User: The target is a DUF2007 domain-containing protein from Bacillota, and the sequence given may be just one domain of it. The binder is an 87-residue minibinder. Each chain is numbered from its first residue.
Target sequence: MWTVVYIAPNRARAETLKEKLVSEGVLVTIRSAGVPHQNSGGAVEILVPESEAEEAHEILTSTVLV
Starting binder sequence: SPEAERLIRKIEEGIKEFEELVNYLDEKGLIDDKATADLRGFATGVKSFLNKAKREKDEEEKVAVLKMIFRVLSFWVGQLIKHKEEN

Predicted complex (target, then binder):
């Protein structure tokens, strides 16, 4: 149901991108990237419902690639 | 395992391609400083995630995480290639 659309280097960047996606009406969750039993050293996954993945990709692409 | 090792090599090659694309786009002025920093941050996150996945002892979980890393990386490499071709 949920899919990863971006990997951020830290939580602060992930929160910023999450805020952009939420402002566009996309449901978003962030979580520490990596294997289940370990902290990933700060990398953070951005996840959206699969039904919203195309829209999320468009928003992220236009946000990141300026 | 042979599958995990293959995925790791593909991800490492993909990271190299991604970083070369970012450098090219930056050099040509096709992305600004904010975009460059963001994309380099993505590469840093992928490298960190890859390193954590390499240490995973559960083979099925390791392969699943590596597949997810490769999928996300491949999408963004594709976006950079498209951006380069449109400019």
């Amino acid at each position: 149901m949920w899919t990863v659309v971006y990997i951020a280097p830290n939580r602060a960047r992930a929160e910023t991108l999450k805020e952009k996606l939420v402002s566009e009406g996309v449901l978003v969750t962030i979580r520490s990237a990596g294997v289940p039993h370990q902290n990933s050293g700060g990398a953070v996954e951005i996840l959206v419902p699969e039904s919203e993945a195309e829209e999320a990709h468009e928003i992220l692409t236009s946000t990141v690639l300026v | 395992s042979p599958e995990a090792e293959r995925l790791i090599r593909k991800i490492e090659e993909g990271i190299k391609e991604f970083e070369e694309l970012v450098n090219y786009l930056d050099e040509k002025g096709l992305i600004d400083d904010k975009a460059t920093a963001d994309l380099r941050g993505f590469a840093t996150g992928v490298k960190s995630f890859l390193n954590k996945a390499k240490r995973e002892k559960d083979e099925e979980e390791k392969v699943a995480v590596l597949k997810m890393i490769f999928r996300v990386l491949s999408f963004w490499v594709g976006q950079l290639i498209k951006h380069k071709e449109e400019n």
Where on the target does this binder sit, and what holds it there?

Model: Everything here, structures and outcomes alike, comes from model predictions; none of it has been measured in a laboratory.

The site combines a target strand, T3 to A8, with a stretch near the C-terminus, H57 to V66. Loop residues P9, A33, G34 and G41 to A43 lie around it, along with R13 and E45. Much of this surface is nonpolar, with charge at R13 and E45.

The binder uses its second and third helices. On helix 2, D38 hydrogen-bonds to Y6 through both its backbone and its side chain, forms a salt bridge with R13 and rests against V64. L39 covers V64 and L65, F42 covers Y6 and I7, and F49 reaches I7, A33 and E45. On helix 3, M68 and V72 meet V4, and V72 also meets I7. R71 hydrogen-bonds to T3 and to the backbone of V4. F75 lies on H57, while W76 covers Y6, L60 and T61 and hydrogen-bonds to the backbone of V5. Q79 hydrogen-bonds to T61, and L80 and H83 lean on L65.

User: Take G41 on helix 2 of the binder. What does the mutation G41→Y do?

Model: G41 sits close to the target's P9 but makes only slight contact with it. Predicted affinity decreases sharply, and the running best remains the starting binder. The model no longer places the binder with confidence, so there are no new contacts to trust. A likely reason is size: glycine has no side chain, and a large ring may not fit where the helix runs so near the target.

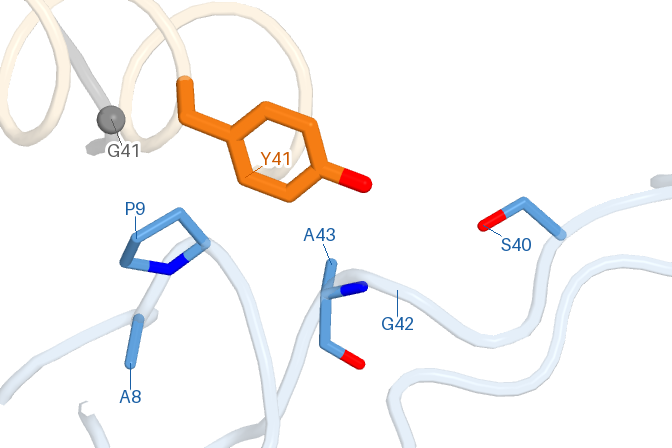
G41→Y in close-up, with the old residue in gray, the new side chain in orange and target residues A8, P9, S40, G42 and A43 in blue. These views use one predicted model apiece and draw its polar contacts as dashes; some don't hold up in repeat predictions, and the text doesn't count them.

User: And a design with three mutations on helix 2, D38→E + G41→R + S48→P?

Model: D38 holds Y6 and R13 and touches V64, G41 lies beside P9, and S48 grazes the target's G41 and A43. The combination is strongly disfavored by the calculation, again without a dependable pose, and the running best is unchanged. The three mutations came together, so none can be blamed alone. Proline does tend to disrupt helices, which may contribute.

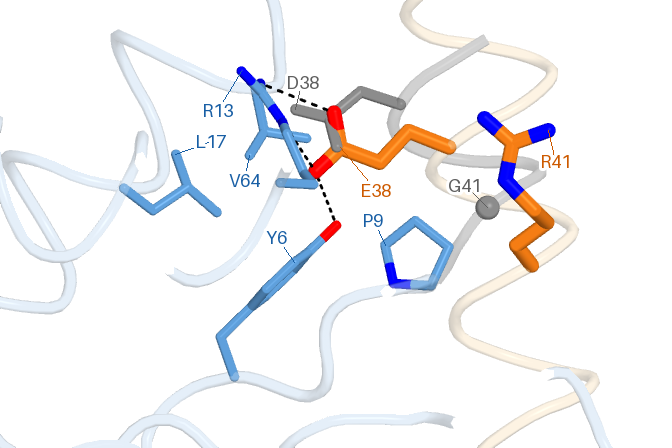
D38→E and G41→R in close-up, with target residues Y6, P9, R13, L17 and V64.

User: What about F42→R, also on helix 2?

Model: F42 lays its aromatic ring on the target's Y6 and I7. Replacing it is expected to hurt badly: the predicted interface loses its definition, and the running best stays. Arginine brings a positive charge to a spot where phenylalanine met largely nonpolar surface, and that mismatch probably explains the drop.

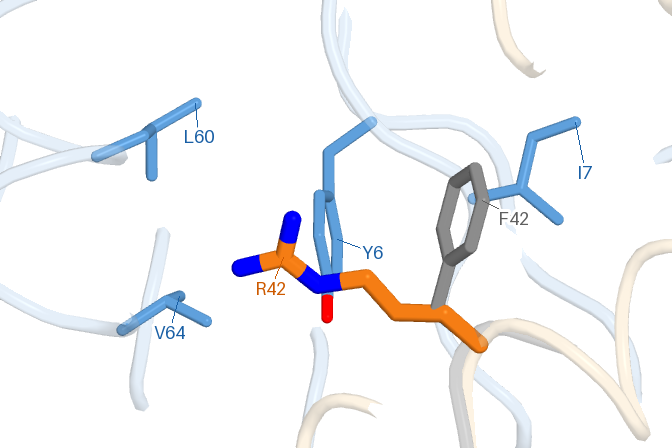
F42→R in close-up, laid onto the earlier design's pose, with target residues Y6, I7, L60 and V64.

User: Next along the same helix, G45→F?

Model: G45 passes close to I7, A8, P9 and A43 of the target with only light contact. The calculation disfavors the phenylalanine by a wide margin, no reliable placement emerges, and the mutation is not kept. With the helix already near several target residues, a bulky ring in place of glycine plausibly has nowhere to go.

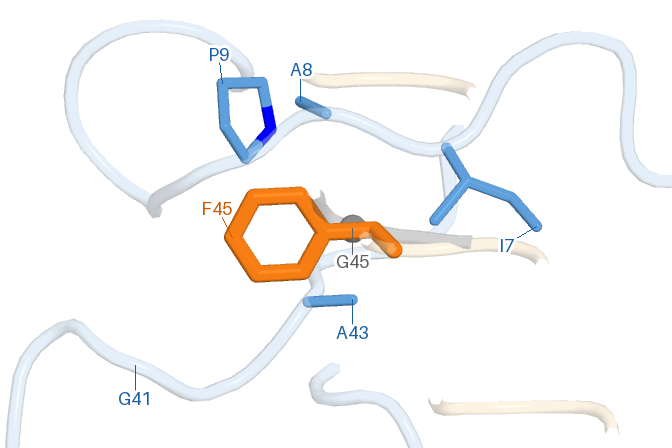
G45→F in close-up, with target residues I7, A8, P9, G41 and A43.

User: Back at position 42, what does F42→A do?

Model: The phenylalanine covers Y6 and I7. With alanine, predicted affinity decreases, clearly though less severely than with arginine, and the running best still carries F42. The pose is again uncertain, so no replacement contacts can be read. Alanine is nonpolar but small, and it probably leaves much of that surface uncovered.

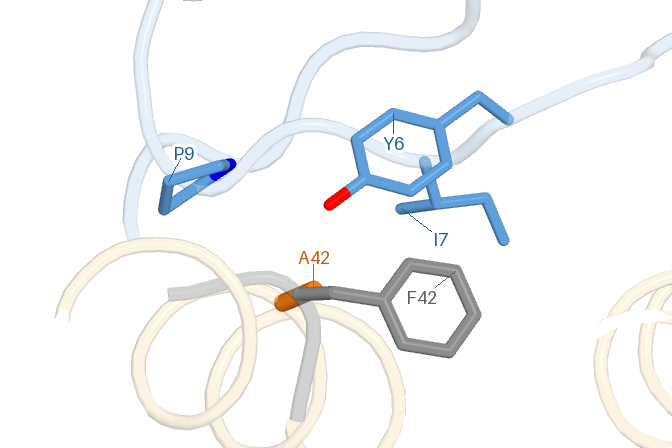
F42→A in close-up, with target residues Y6, I7 and P9.

User: Then G41→F, a ring without tyrosine's hydroxyl?

Model: The glycine has only its slight contact with P9. This design too is predicted to bind far more weakly, with no trustworthy pose, and it is set aside. Since phenylalanine and tyrosine both do badly here, the bulk of the ring is a likelier culprit than the hydroxyl.

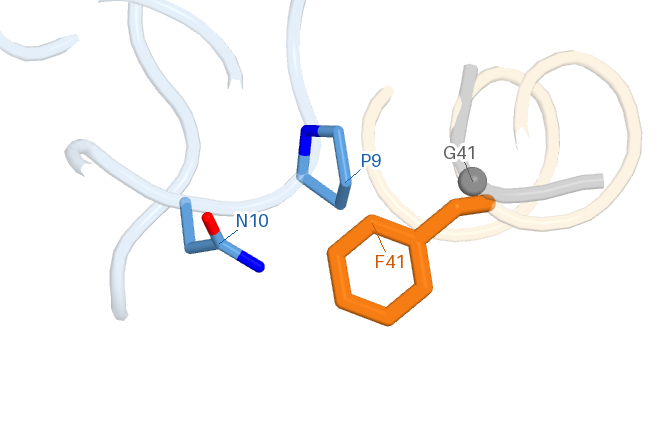
G41→F in close-up, laid onto the earlier design's pose, with target residues P9 and N10.

User: How about L30→I, in the loop before helix 2?

Model: L30 has no lasting contact with the target. Predicted affinity is essentially unchanged, and the running best stays as it was. I30 makes no steady contact either. Swapping one nonpolar side chain for another of the same size, away from the interface, would be expected to matter little.

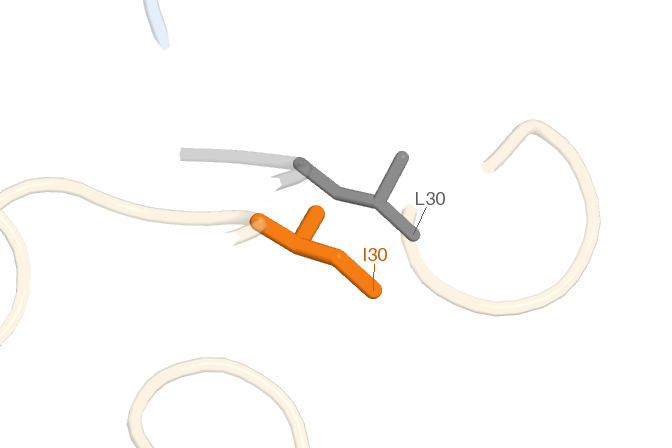
L30→I in close-up, with no target residue near enough to be drawn.

User: K52 is near the end of helix 2. What does K52→Q do?

Model: K52 lightly touches the target's V35 and Q38. The calculation sees no real difference, so the lysine stays in the running best. Q52 makes similarly light contact with A33, G34 and V35. Removing the positive charge seems to cost nothing, which suggests that the charge was doing little here.

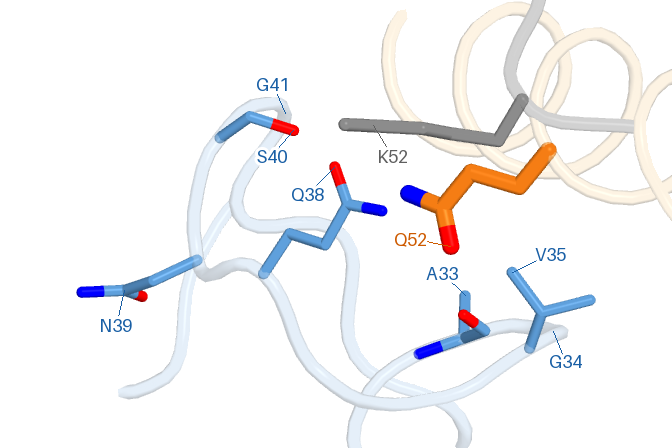
K52→Q in close-up, with target residues A33, G34, V35, Q38, N39, S40 and G41.

User: Another triple on helix 2: D38→W + G41→V + F49→K?

Model: D38 bonds to Y6 and R13 and touches V64, G41 is beside P9, and F49 packs against I7, A33 and E45. Predicted affinity decreases, and the running best holds. The binder moves to a different pose in which none of the three new residues keeps a steady contact with the target. One possible reading is that too much of the original surface changed at once, but the design cannot say which mutation drives the shift.

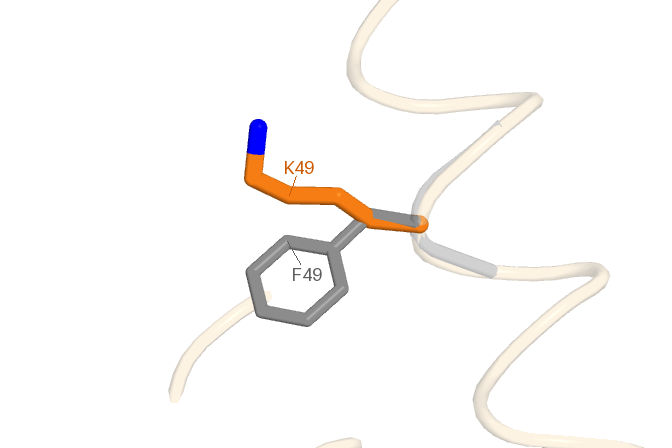
F49→K in close-up, with the old binder laid onto the new pose and no target residue near enough to be drawn.

User: Near the start of helix 2, what about A35→F?

Model: A35 just brushes V64 and V66 of the target. The larger side chain is expected to hurt a great deal; the model cannot settle the binder's position, and A35 is retained. Phenylalanine is nonpolar, as its neighbors are, so its size is the more likely problem.

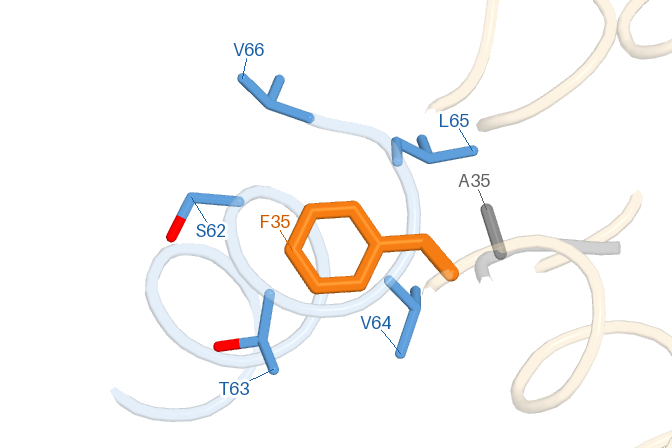
A35→F in close-up, with target residues S62, T63, V64, L65 and V66.

User: Now D38 alone: D38→N?

Model: The aspartate has a salt bridge with R13, hydrogen bonds to Y6 from its backbone and side chain, and packing against V64. Predicted affinity increases by a large margin, and N38 enters the running best. The backbone bond to Y6 and the V64 contact remain. The side chain now hydrogen-bonds to R13 and to the backbone of V64, in place of the salt bridge and its own bond to Y6. Elsewhere, A35 comes to rest on L65 while L80 leaves it. Perhaps a neutral polar group suits this mixed spot better than a full negative charge.

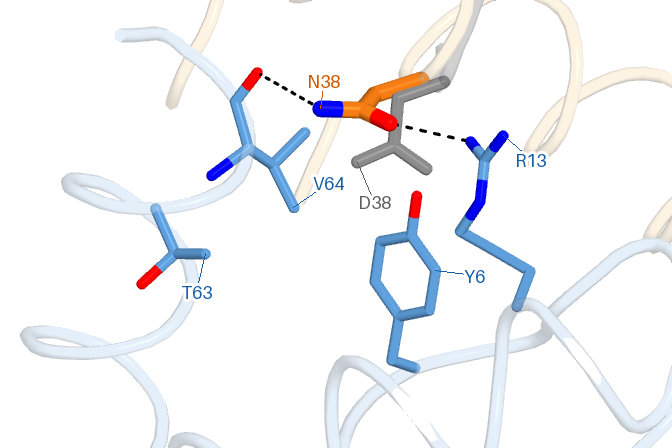
D38→N in close-up, with target residues Y6, R13, T63 and V64.

User: On the design carrying N38, what does F42→V do?

Model: F42 still packs on Y6 and I7. Valine is strongly disfavored by the calculation, so the phenylalanine stays. V42 keeps Y6 but loses I7, and W76 picks up contact with V64 without rescuing the design. The smaller side chain probably covers too little, although the contacts do not explain why the drop is so large.

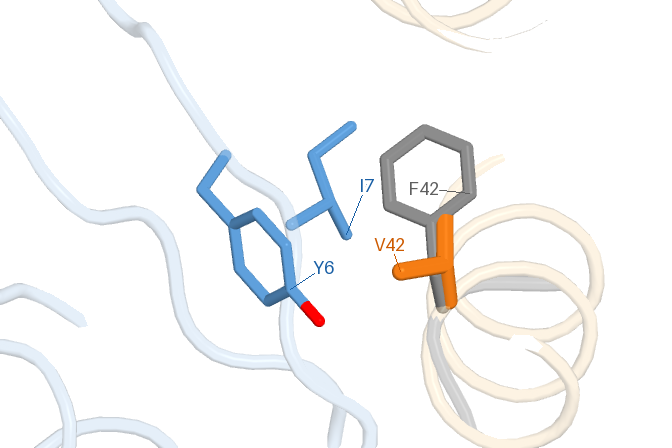
F42→V in close-up, with target residues Y6 and I7.

User: And F42→Y, which keeps the ring?

Model: The ring it replaces lies on Y6 and I7. Predicted affinity decreases, and the running best does not change. Y42 packs on the same two residues, but N38 loses its backbone hydrogen bond to Y6. The added hydroxyl may be unwelcome in a nonpolar contact, or may shift the helix slightly; the contacts do not settle which.

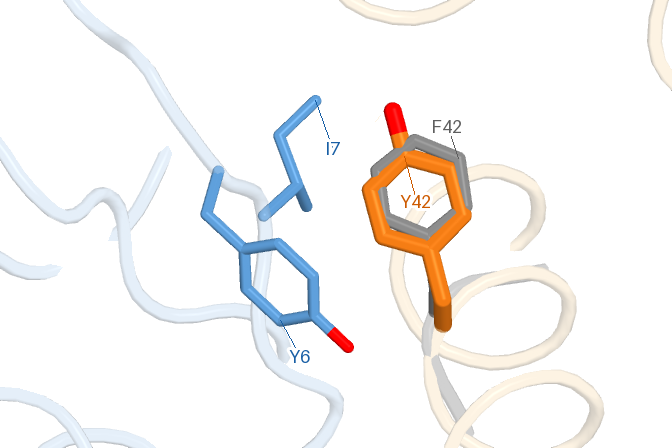
F42→Y in close-up, with target residues Y6 and I7.

User: Position 52 again, this time K52→V?

Model: In the running best, K52 leans on the target's A33. The valine is favored by the calculation, a plain gain, and V52 is carried forward beside N38. It packs on G34 instead. A compact nonpolar side chain probably suits this small, uncharged patch better than a long charged one.

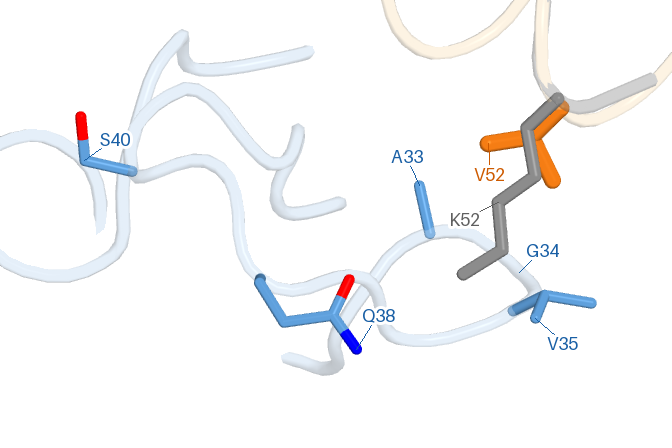
K52→V in close-up, with target residues A33, G34, V35, Q38 and S40.

User: With N38 and V52 in place, what about K34→Y + L39→V + F49→L?

Model: K34 grazes V66, L39 packs on V64, and F49 covers I7, A33 and E45. Together the mutations are expected to hurt, and the running best stays put. Y34 only skims T63, V39 touches V64 and L65 lightly, and L49 keeps A33 alone. V52 gains Q38 and S40, and E56 gains V35, but this does not compensate. Two of the nonpolar side chains became smaller, so lost coverage is a reasonable guess, though the share of each mutation is unknown.

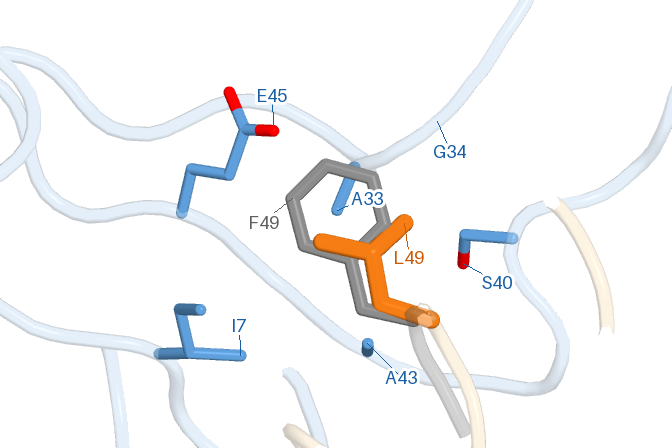
F49→L in close-up, with target residues I7, A33, G34, S40, A43 and E45.

User: Another triple: S48→D + F49→R on helix 2, with A64→E on helix 3?

Model: S48 lightly touches the target's G41, G42 and A43, F49 packs on I7, A33 and E45, and A64 has no steady contact. Predicted affinity increases, and all three mutations join the running best. D48 keeps the same light contacts, and E64 still touches nothing steadily. R49 stays against I7 and A33 and forms a salt bridge with E45, while W76 gains V64. The opposite charges of R49 and E45 offer a likely reason, but the three mutations were never separated.

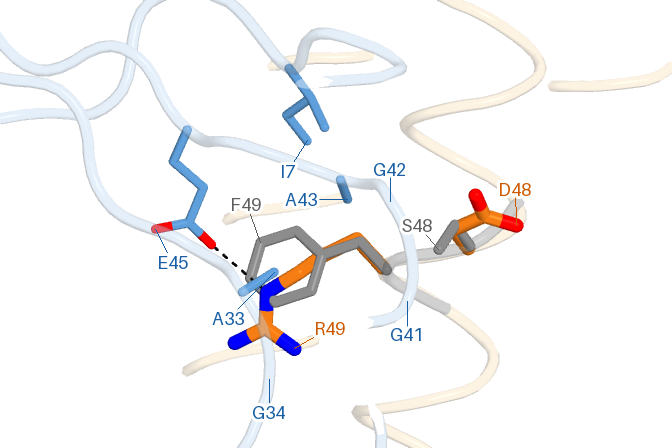
F49→R and S48→D in close-up, with target residues I7, A33, G34, G41, G42, A43 and E45.

User: What does T44→I do on that design?

Model: T44 packs on the target's P9. The prediction is roughly level with the running best, which keeps its threonine. I44 rests on P9 too. The proline apparently accepts either side chain, and the extra nonpolar bulk brings no clear benefit.

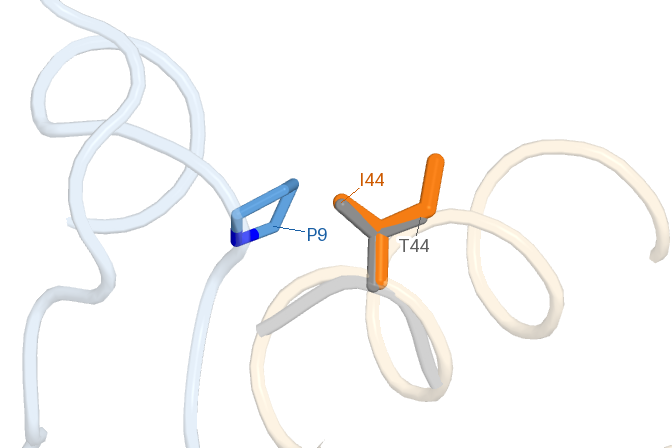
T44→I in close-up, with target residue P9.

User: And F70→L on helix 3?

Model: F70 has no steady contact with the target. Even so, predicted affinity decreases, and F70 is kept. L70 touches nothing on the target either, but W76 loses its packing on V64. The smaller side chain may support helix 3 differently and so affect W76 indirectly; direct contacts do not explain the result.

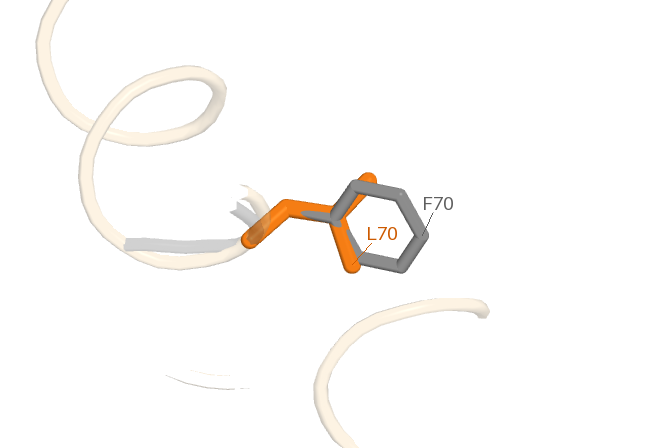
F70→L in close-up, with no target residue near enough to be drawn.

User: Which design ends up best, and how does it differ from the start?

Model: It is the running best with D38→N, K52→V, S48→D, F49→R and A64→E, and its predicted affinity is far higher than that of the starting binder. The model places its interface with confidence.
Final binder sequence: SPEAERLIRKIEEGIKEFEELVNYLDEKGLIDDKATANLRGFATGVKDRLNVAKREKDEEEKVEVLKMIFRVLSFWVGQLIKHKEEN

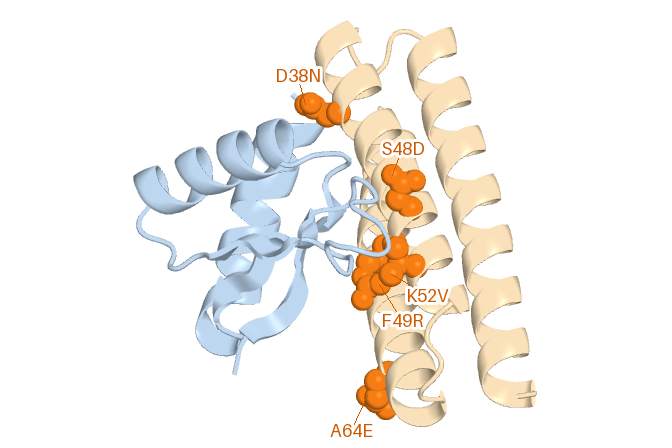
The whole final complex, with the target in pale blue, the binder in pale orange and the side chains that differ from the start as orange spheres.

User: So what does this target want from a binder?

Model: The predictions favor a phenylalanine at 42, over the target's Y6 and I7. Arginine, alanine, valine and tyrosine all do worse there, so the position seems to need a full aromatic ring without charge or an added hydroxyl.

At 38, they favor asparagine, which bonds to R13 and the V64 backbone. Its gain over aspartate was seen in isolation; glutamate and tryptophan appeared only in failing combinations, so their own effects are unclear.

At 52, near A33 and G34, a small nonpolar valine is preferred to lysine, while glutamine is about equal to lysine. At 49, arginine can pair with E45 and still cover I7 and A33, but its benefit is not separated from those of D48 and E64.

Where helix 2 runs close to the target, small residues are favored. Large rings at 41 and 45, and phenylalanine at 35, are best avoided. Position 44 tolerates threonine or isoleucine against P9.

On helix 3, M68, R71, V72, F75, W76 and Q79 carry much of the modelled interface: nonpolar and aromatic side chains over V4, I7, H57 and L60, and polar ones reaching T3, T61 and the strand's backbone. None of these was mutated, so keeping them is a cautious choice, not a tested rule. F70 deserves the same care, since a residue that does not touch the target can still matter to the prediction.